Scientist: Which surface of the large ribosomal subunit protein uL24 does this nanobody cover?

The target sequence is: MAETAEHKFKLKKDDTVEIIAGKDKGKRGRILKILRDKDRVVVEGANIVKKAKKRKNQQDRGGIVEIEAALHISNVALVCKKCGPTRIGYKISGETKTRVCRKCGEAL

The starting nanobody is: QVQLVESGGGLVQAGGSLRLSCAASGFTVPIDEEHWYRQAPGKEREWVAAISRRSGKTHYADSVKGRFTISRDNAKNTVYLQMNSLKPEDTAVYYCNVGIFGFEEGVQRYWGQGTQVTVSA

The predicted pose of the binder on its target:
Amino acid sequence: MAETAEHKFKLKKDDTVEIIAGKDKGKRGRILKILRDKDRVVVEGANIVKKAKKRKNQQDRGGIVEIEAALHISNVALVCKKCGPTRIGYKISGETKTRVCRKCGEAL
Amino acid sequence: QVQLVESGGGLVQAGGSLRLSCAASGFTVPIDEEHWYRQAPGKEREWVAAISRRSGKTHYADSVKGRFTISRDNAKNTVYLQMNSLKPEDTAVYYCNVGIFGFEEGVQRYWGQGTQVTVSA
């Protein structure tokens, strides 16, 4: 089923993105995980929070762990090798649809 | 009792090679990716390489592509970083890191203690 979320979700796992808003603005990282239903992505090295881990048994010491928390896709931009952060365009060749940089036309 | 133990660091001349190892133990859920990071004195921690547990797909920072190779030995639950053509700017403490993707709202990270790599001119 085509929905607004599906229509808006142009990012893929392993894309290199730049954070364009918030405390991590300017950082770049690879998309590790996509949360399509929430329009969020997890970006390596971004939005790091520390959480107390619950103990599961007597030998589990718990502790503080690092978590890359998800970011809304409106806060990231796909990085073009030549242009930096860019908007996604598409090039259709026959049945193939390829994401391209809207600034220079390079494949993303 | 999650544990990541790096080894293989040392002093090496420019142009030389080192192989780093990271043995993982104590994980009760599947590891999704293994990573190497590095941190030089006075600099921020820098991502170096990653390997996916499921697909085996590898990823590298531009600064190390063609020189470093990440791999894993499933039988030993160990990930490796083969570092060739080393340069003085590769001098850093190298950290093993694992990511667990099963968390609802993010990726949980575990870090090793690090191993020093020093590359002399």

Colleague: It covers several strands and nearby loops. Numbering each chain sequentially, the target offers nonpolar Leu32, Val42, Val65 and Ile67 among acidic Asp14, Glu44, Glu66 and Glu68 and basic Lys13, Arg30 and Lys33. The nanobody's third binding loop, CDR3, pairs its backbone with a target strand, while CDR1, CDR2 and the framework add mostly polar contacts. All structures here are computed, and every binding outcome is a prediction drawn from them rather than a measurement.

Scientist: In which direction does glutamate 105 to aspartate, in CDR3, push binding?

Colleague: Nowhere much, by prediction, so the starting design stays. The shorter acid keeps the backbone hydrogen bond with target Ala70, and adds contact with target Leu35 and a salt bridge to Lys38. These additions bring no clear benefit.

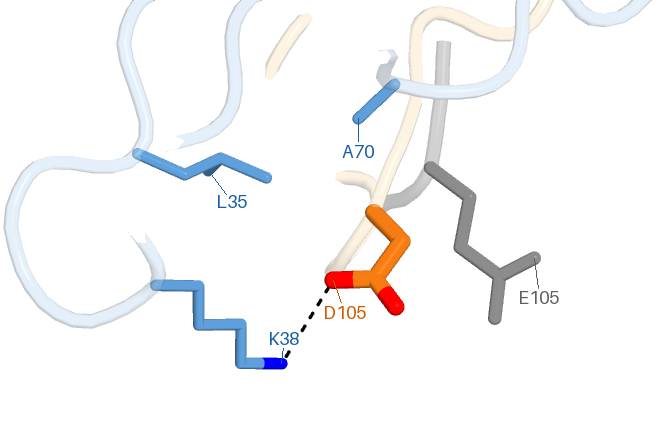
Glutamate 105 to aspartate, with the old side chain gray, the new one orange, and target Leu35, Lys38 and Ala70 blue. In every panel, a dashed line is a polar contact in that particular model; the text counts only contacts that most of the models share.

Scientist: If we combine glutamate 105 to aspartate with glutamine 108 to leucine, also in CDR3, do we lose affinity?

Colleague: No, we are predicted to gain it, making this the best design so far. Asp105 again meets target Leu35. Leu108 rests on target Val65, whereas glutamine also reached Ile67. Binder His59 gains a hydrogen bond to target Arg30, while binder Arg109 loses its bridge to target Glu44. Since aspartate alone ties, the gain presumably comes from leucine suiting this nonpolar patch, or from the combination.

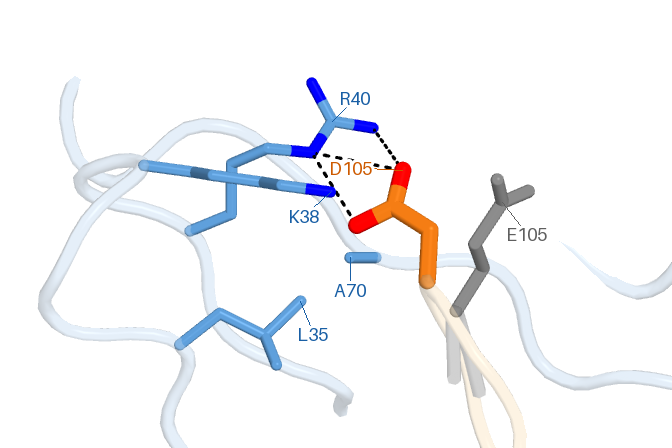
Glutamate 105 to aspartate beside target Leu35, Lys38, Arg40 and Ala70.

Scientist: Is it better, worse or a tie with histidine 59 to phenylalanine in CDR2, plus phenylalanine 101 to arginine, aspartate 105 to serine and arginine 109 to leucine in CDR3?

Colleague: Far worse, in the prediction, with no reliable bound arrangement. Previously, His59 hydrogen-bonded to target Arg30, Phe101 and Asp105 lay against target Leu32 and Leu35, and Arg109 paired with target Glu68. Removing that charge pair and putting a charge beside a leucine could both hurt, but their effects cannot be separated.

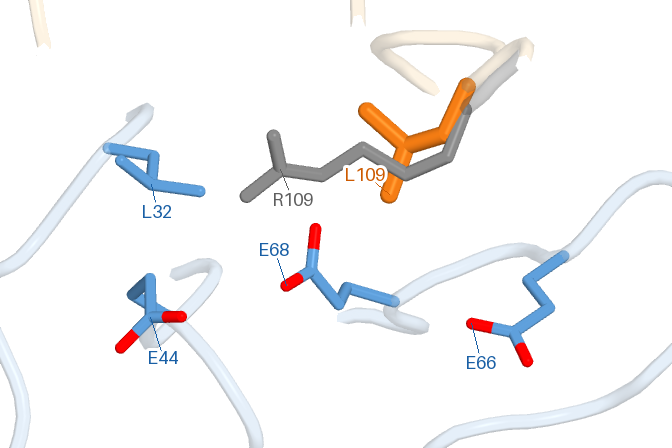
Arginine 109 to leucine, laid onto the earlier pose, near target Leu32, Glu44, Glu66 and Glu68.

Scientist: Does aspartate 105 to tyrosine with valine 107 to glycine, both in CDR3, help or hurt?

Colleague: It is predicted to hurt badly, and the nanobody's placement becomes uncertain. Val107 sat against target Leu32, Lys33 and Val42, its backbone bonded to Glu68. Glycine removes that side chain and may loosen the backbone, while tyrosine may crowd the spot by target Leu35.

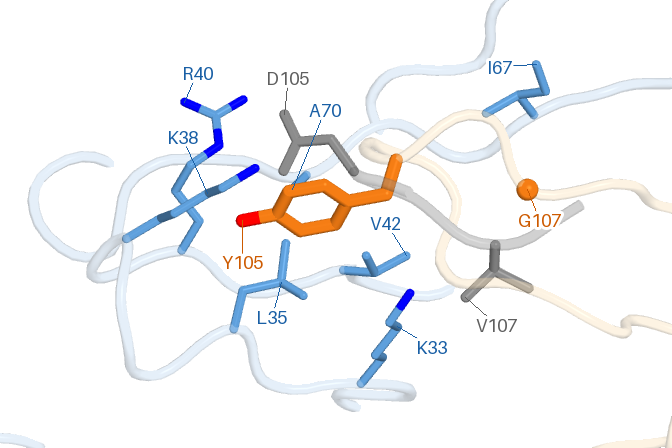
Aspartate 105 to tyrosine and valine 107 to glycine, overlaid on the earlier pose, with target Lys33, Leu35 and Val42.

Scientist: Assume histidine 59 to phenylalanine comes with phenylalanine 101 to valine, phenylalanine 103 to tyrosine and glutamate 104 to leucine in CDR3. Is binding predicted to drop?

Colleague: Yes, steeply, and the new contacts cannot be trusted. Phenylalanine cannot replace His59's hydrogen bond to target Arg30, and valine may fall short of target Leu32. Binder Phe103 touched target Ile67 and, like binder Glu104, made a backbone hydrogen bond to target Lys33. No single culprit can be named.

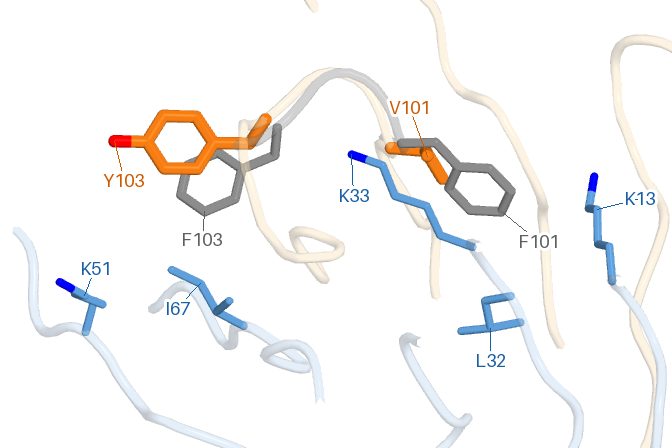
Phenylalanine 101 to valine and phenylalanine 103 to tyrosine, with target Leu32, Lys33 and Ile67.

Scientist: Which way does glycine 99 to leucine, in CDR3, push binding?

Colleague: Upward, as modelled, and it becomes the best design so far. Glycine had no lasting contact, whereas leucine reaches target Leu32, plausibly filling a nonpolar gap. Elsewhere, binder Leu108 meets target Ile67, and binder Trp111 pairs its backbone with target Ile64. Binder Arg109 regains its bridge to target Glu44, though it stops packing against Glu68.

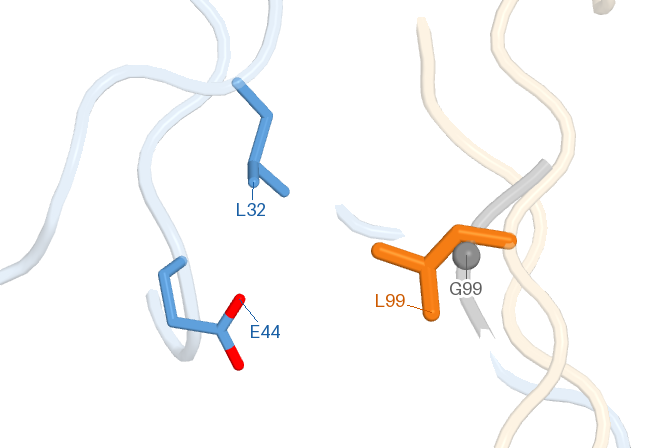
Glycine 99 to leucine beside target Leu32 and Glu44.

Scientist: If we make alanine 50 to isoleucine and lysine 57 to serine in CDR2, do we lose affinity?

Colleague: Yes, predicted affinity falls sharply. Position 50 only grazes target Arg30 with either side chain, but serine gives up Lys57's salt bridge to target Asp14. Binder His35 and Arg45 also lose their links to target Glu44 and Glu66. The lost polar contacts are a likely cause, although isoleucine's bulk may contribute.

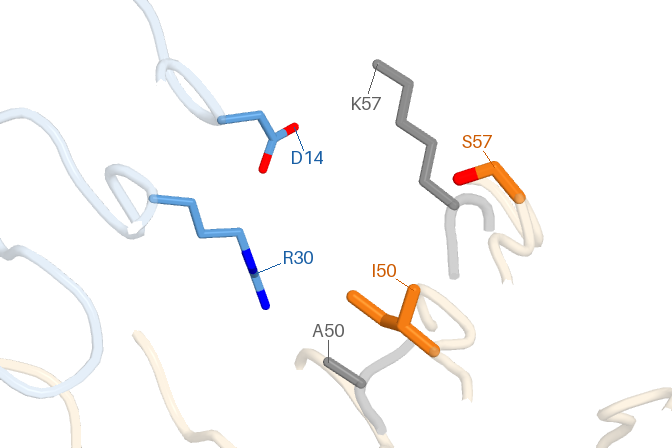
Lysine 57 to serine and alanine 50 to isoleucine, with target Asp14 and Arg30.

Scientist: How would you tag a CDR3 with aspartate 105 to glutamate, valine 107 to glycine, arginine 109 to aspartate and tyrosine 110 to arginine: better, worse or tie?

Colleague: Worse, by a wide computed margin, with no dependable complex. Arg109 bridged target Glu44 and Glu68, so an acid there probably meets repulsion. Val107's side chain disappears too, and the mutations put at risk Tyr110's contact with target Val65 and Asp105's bridge to target Lys38.

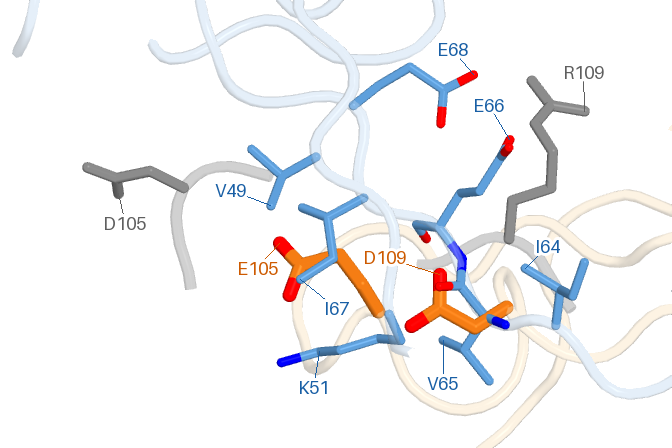
Arginine 109 to aspartate and aspartate 105 to glutamate, on the earlier pose, with target Val65, Glu66, Ile67 and Glu68.

Scientist: Does histidine 35 to tyrosine in CDR1 help or hurt, together with leucine 108 to aspartate, arginine 109 to glutamate and tyrosine 110 to lysine?

Colleague: The set is expected to hurt greatly, and no convincing fit emerges. His35 hydrogen-bonded to target Glu44, while Leu108 and Tyr110 covered target Ile67 and Val65. Charges probably suit that nonpolar pair poorly, and position 109 again brings an acid toward the target's acids.

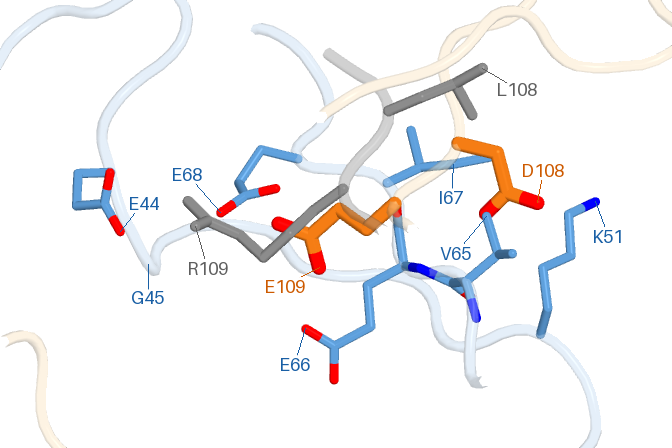
Arginine 109 to glutamate and leucine 108 to aspartate, on the earlier pose, with target Glu44, Ile67 and Glu68.

Scientist: Suppose leucine 108 to valine is introduced alone. Is binding predicted to drop?

Colleague: No, it is predicted to stay about level, and leucine is retained. Leucine leaned on target Ile67, whereas valine merely brushes target Val65, Glu66 and Ile67. Close packing here therefore seems dispensable.

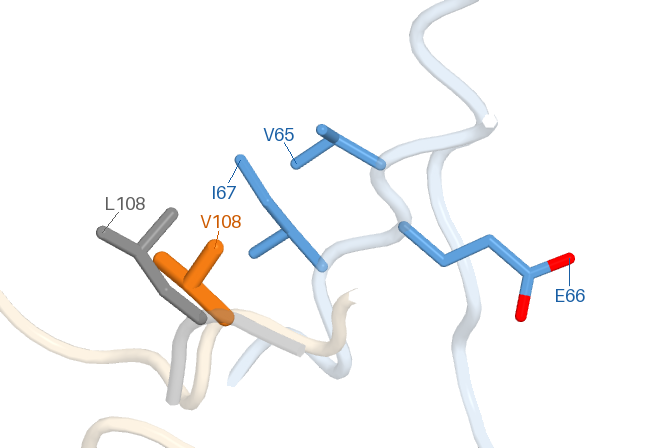
Leucine 108 to valine beside target Val65, Glu66 and Ile67.

Scientist: Where does binding go with leucine 99 to arginine, phenylalanine 101 to leucine, phenylalanine 103 to methionine and aspartate 105 to tryptophan?

Colleague: Downward, in the prediction. Arg99 gains bridges to target Glu44 and Glu68, but positions 99 and 101 both leave target Leu32. Trp105 replaces Phe103 against target Ile67 and forfeits the bridge to target Lys38. Binder Glu33, His35 and Arg45 each lose a polar link as well. The new charge pairs apparently cannot repay these losses.

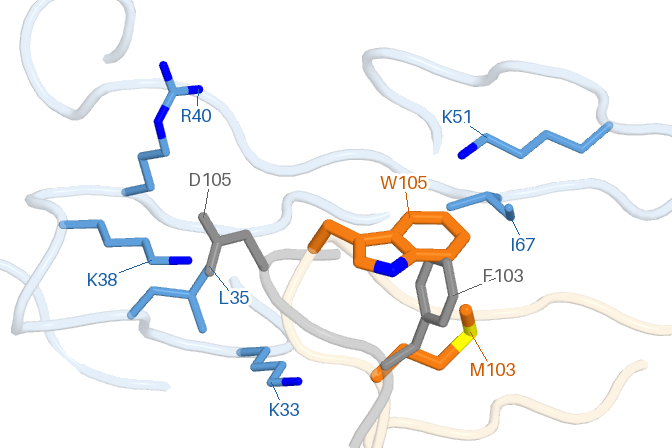
Aspartate 105 to tryptophan and phenylalanine 103 to methionine, with target Lys33, Lys38 and Ile67.

Scientist: If we make aspartate 105 to arginine and arginine 109 to aspartate, do we lose affinity?

Colleague: Yes, a great deal of predicted affinity, and the binding geometry is unresolved. Asp105 paired with target Lys38, and Arg109 with target Glu44 and Glu68. The swap preserves net charge but would set like against like at both sites, suggesting that charge placement matters.

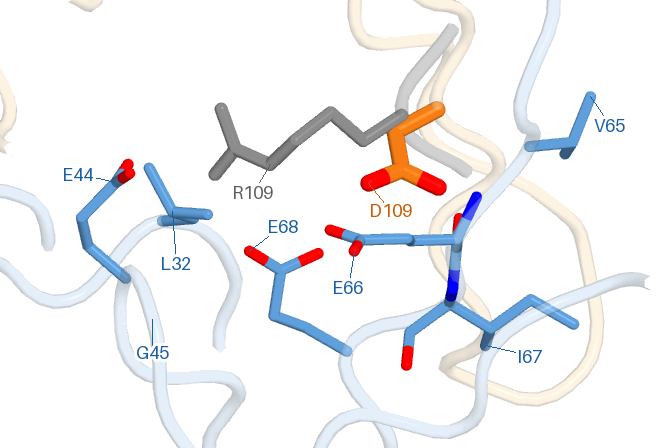
Arginine 109 to aspartate, overlaid on the earlier pose, near target Glu44, Glu66 and Glu68.

Scientist: Better, worse or tie for histidine 35 to arginine, with aspartate 105 to tyrosine, glycine 106 to lysine and valine 107 to tyrosine in CDR3?

Colleague: Much worse, as computed, without a trustworthy bound structure. The three compact CDR3 residues lay along target Leu32, Lys33, Leu35 and Lys38, with Gly106's backbone bonded to target Lys33. Larger replacements may not fit. Arginine could in principle suit His35's partner, target Glu44, but this trial cannot tell us.

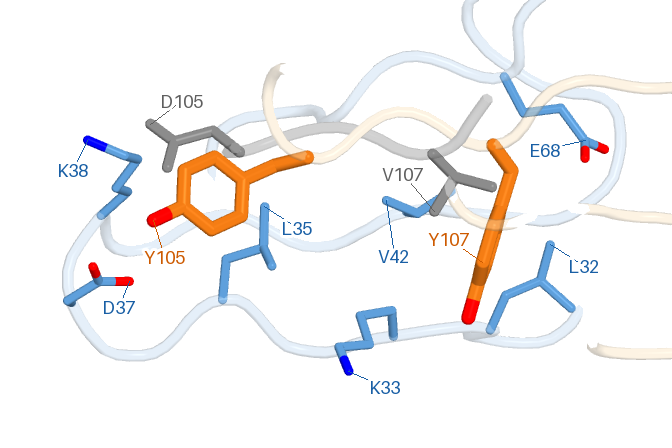
Valine 107 to tyrosine and aspartate 105 to tyrosine, with target Leu32, Lys33, Lys38 and Val42.

Scientist: Does valine 29 to glutamate in CDR1, with serine 55 to threonine in CDR2, help or hurt?

Colleague: Neither, by prediction, so the pair is not kept. Glu29 bridges to target Lys53, where valine had no stable partner, and position 55 stays off the target. Binder Leu108 loses contact with target Ile67. A peripheral salt bridge may be worth little because water competes for both charges.

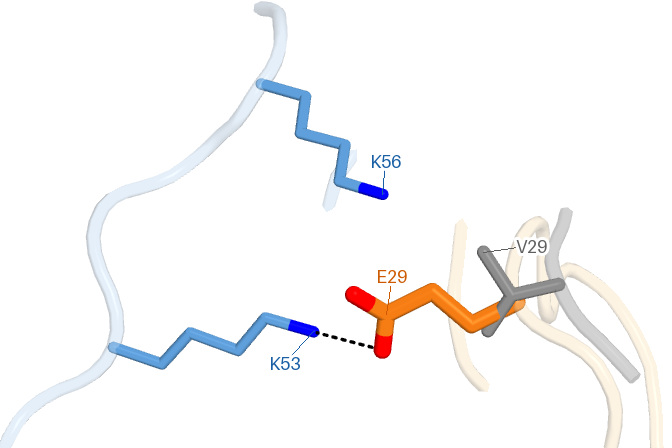
Valine 29 to glutamate, with the old binder laid onto the new pose, near target Lys53 and Lys56.

Scientist: Assume glutamate 34 to methionine in CDR1, arginine 54 to serine and serine 55 to threonine in CDR2, and glycine 102 to lysine in CDR3. Is binding predicted to drop?

Colleague: No, it is predicted to rise, giving a new best design so far. None of these positions holds a target contact before or after, so direct contacts do not explain it. Binder Asp105 trades packing against target Leu35 and Lys38 for a bridge to target Arg40 and a backbone bond with Ala70. A backbone bond to target Lys33 passes from binder Glu104 to Phe103. The loop may settle differently, but no single mutation earns the credit.

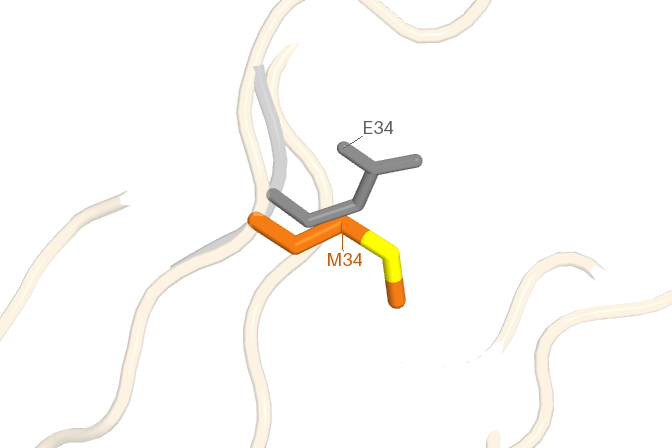
Glutamate 34 to methionine, with no target residue close enough to draw.

Scientist: In which direction do phenylalanine 103 to glutamate and arginine 109 to isoleucine push binding?

Colleague: Far downward, as modelled, leaving the placement in doubt. Phe103 lay against target Ile67, and Arg109 bridged target Glu44 and Glu68. Both replacements look mismatched, with an acid facing a nonpolar residue and a hydrocarbon facing acids.

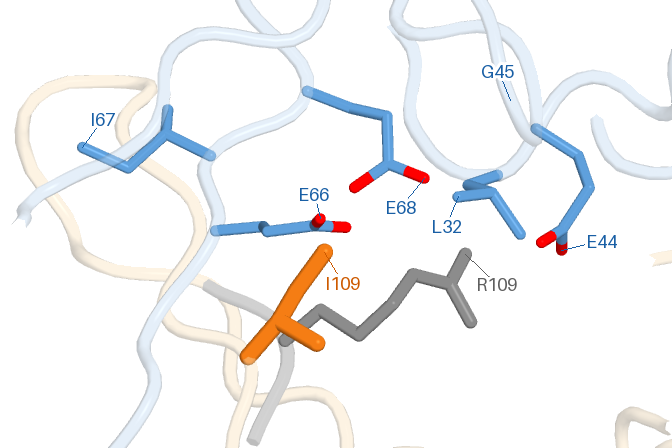
Arginine 109 to isoleucine, laid onto the earlier pose, near target Glu44, Glu66 and Glu68.

Scientist: If we make phenylalanine 103 to threonine and tyrosine 110 to aspartate, do we lose affinity?

Colleague: Yes, predicted affinity falls. Thr103 keeps the backbone bond to target Lys33 but leaves target Ile67, and Asp110 exchanges target Val65 for a bridge to Lys53. Binder Asp105 loses its links to target Arg40 and Ala70, and binder Trp47 comes off target Glu44. Losing both rings probably outweighs the added bridge.

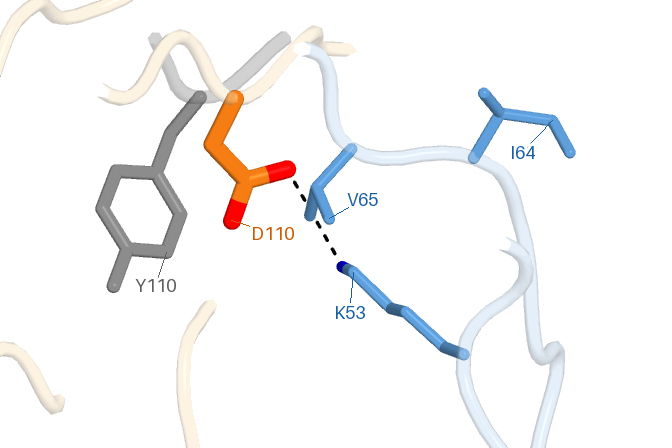
Tyrosine 110 to aspartate beside target Lys53, Ile64 and Val65.

Scientist: Which design is best overall?

Colleague: The one combining Asp105 and Leu108, then Leu99, then Met34, Ser54, Thr55 and Lys102. It is predicted to bind far better than the start, with a confidently modelled interface.

Its sequence is: QVQLVESGGGLVQAGGSLRLSCAASGFTVPIDEMHWYRQAPGKEREWVAAISRSTGKTHYADSVKGRFTISRDNAKNTVYLQMNSLKPEDTAVYYCNVLIFKFEDGVLRYWGQGTQVTVSA

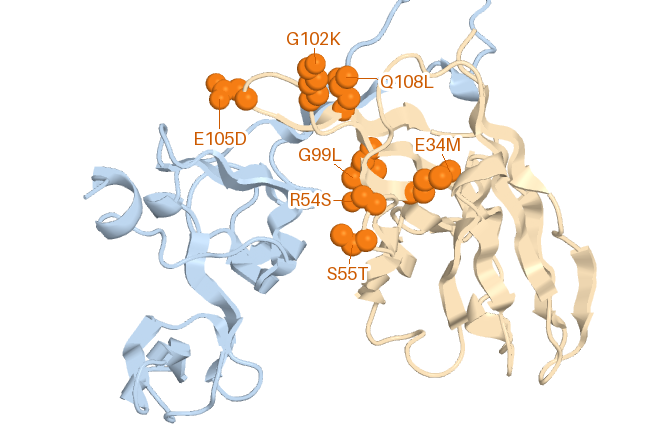
The whole final complex, with the target pale blue, the binder pale orange and side chains that differ from the start as orange spheres.

Scientist: So what does this target want from a binder?

Colleague: The predictions favor a CDR3 that pairs its backbone with target Glu66 and Glu68 and surrounds target Leu32 with nonpolar side chains, here binder Leu99, Phe101 and Val107. Binder Phe103, Leu108 and Tyr110 cover target Ile67 and Val65, with valine tolerated at 108.

They also favor matched polar partners: binder Arg109 for target Glu44 and Glu68, binder Lys57 for target Asp14, and a small acid at 105 for target Lys38 and Arg40. Binder His35 and Tyr37 hydrogen-bond to target Glu44, and binder Glu33 pairs with target Lys13 and Arg30.

They disfavor removing the positive charge at 109, glycine at 107, bulk across 105 to 107, and trading nonpolar contacts for extra salt bridges. Leu99's benefit is shown on its own, whereas these warnings come from combined mutations and remain inferences.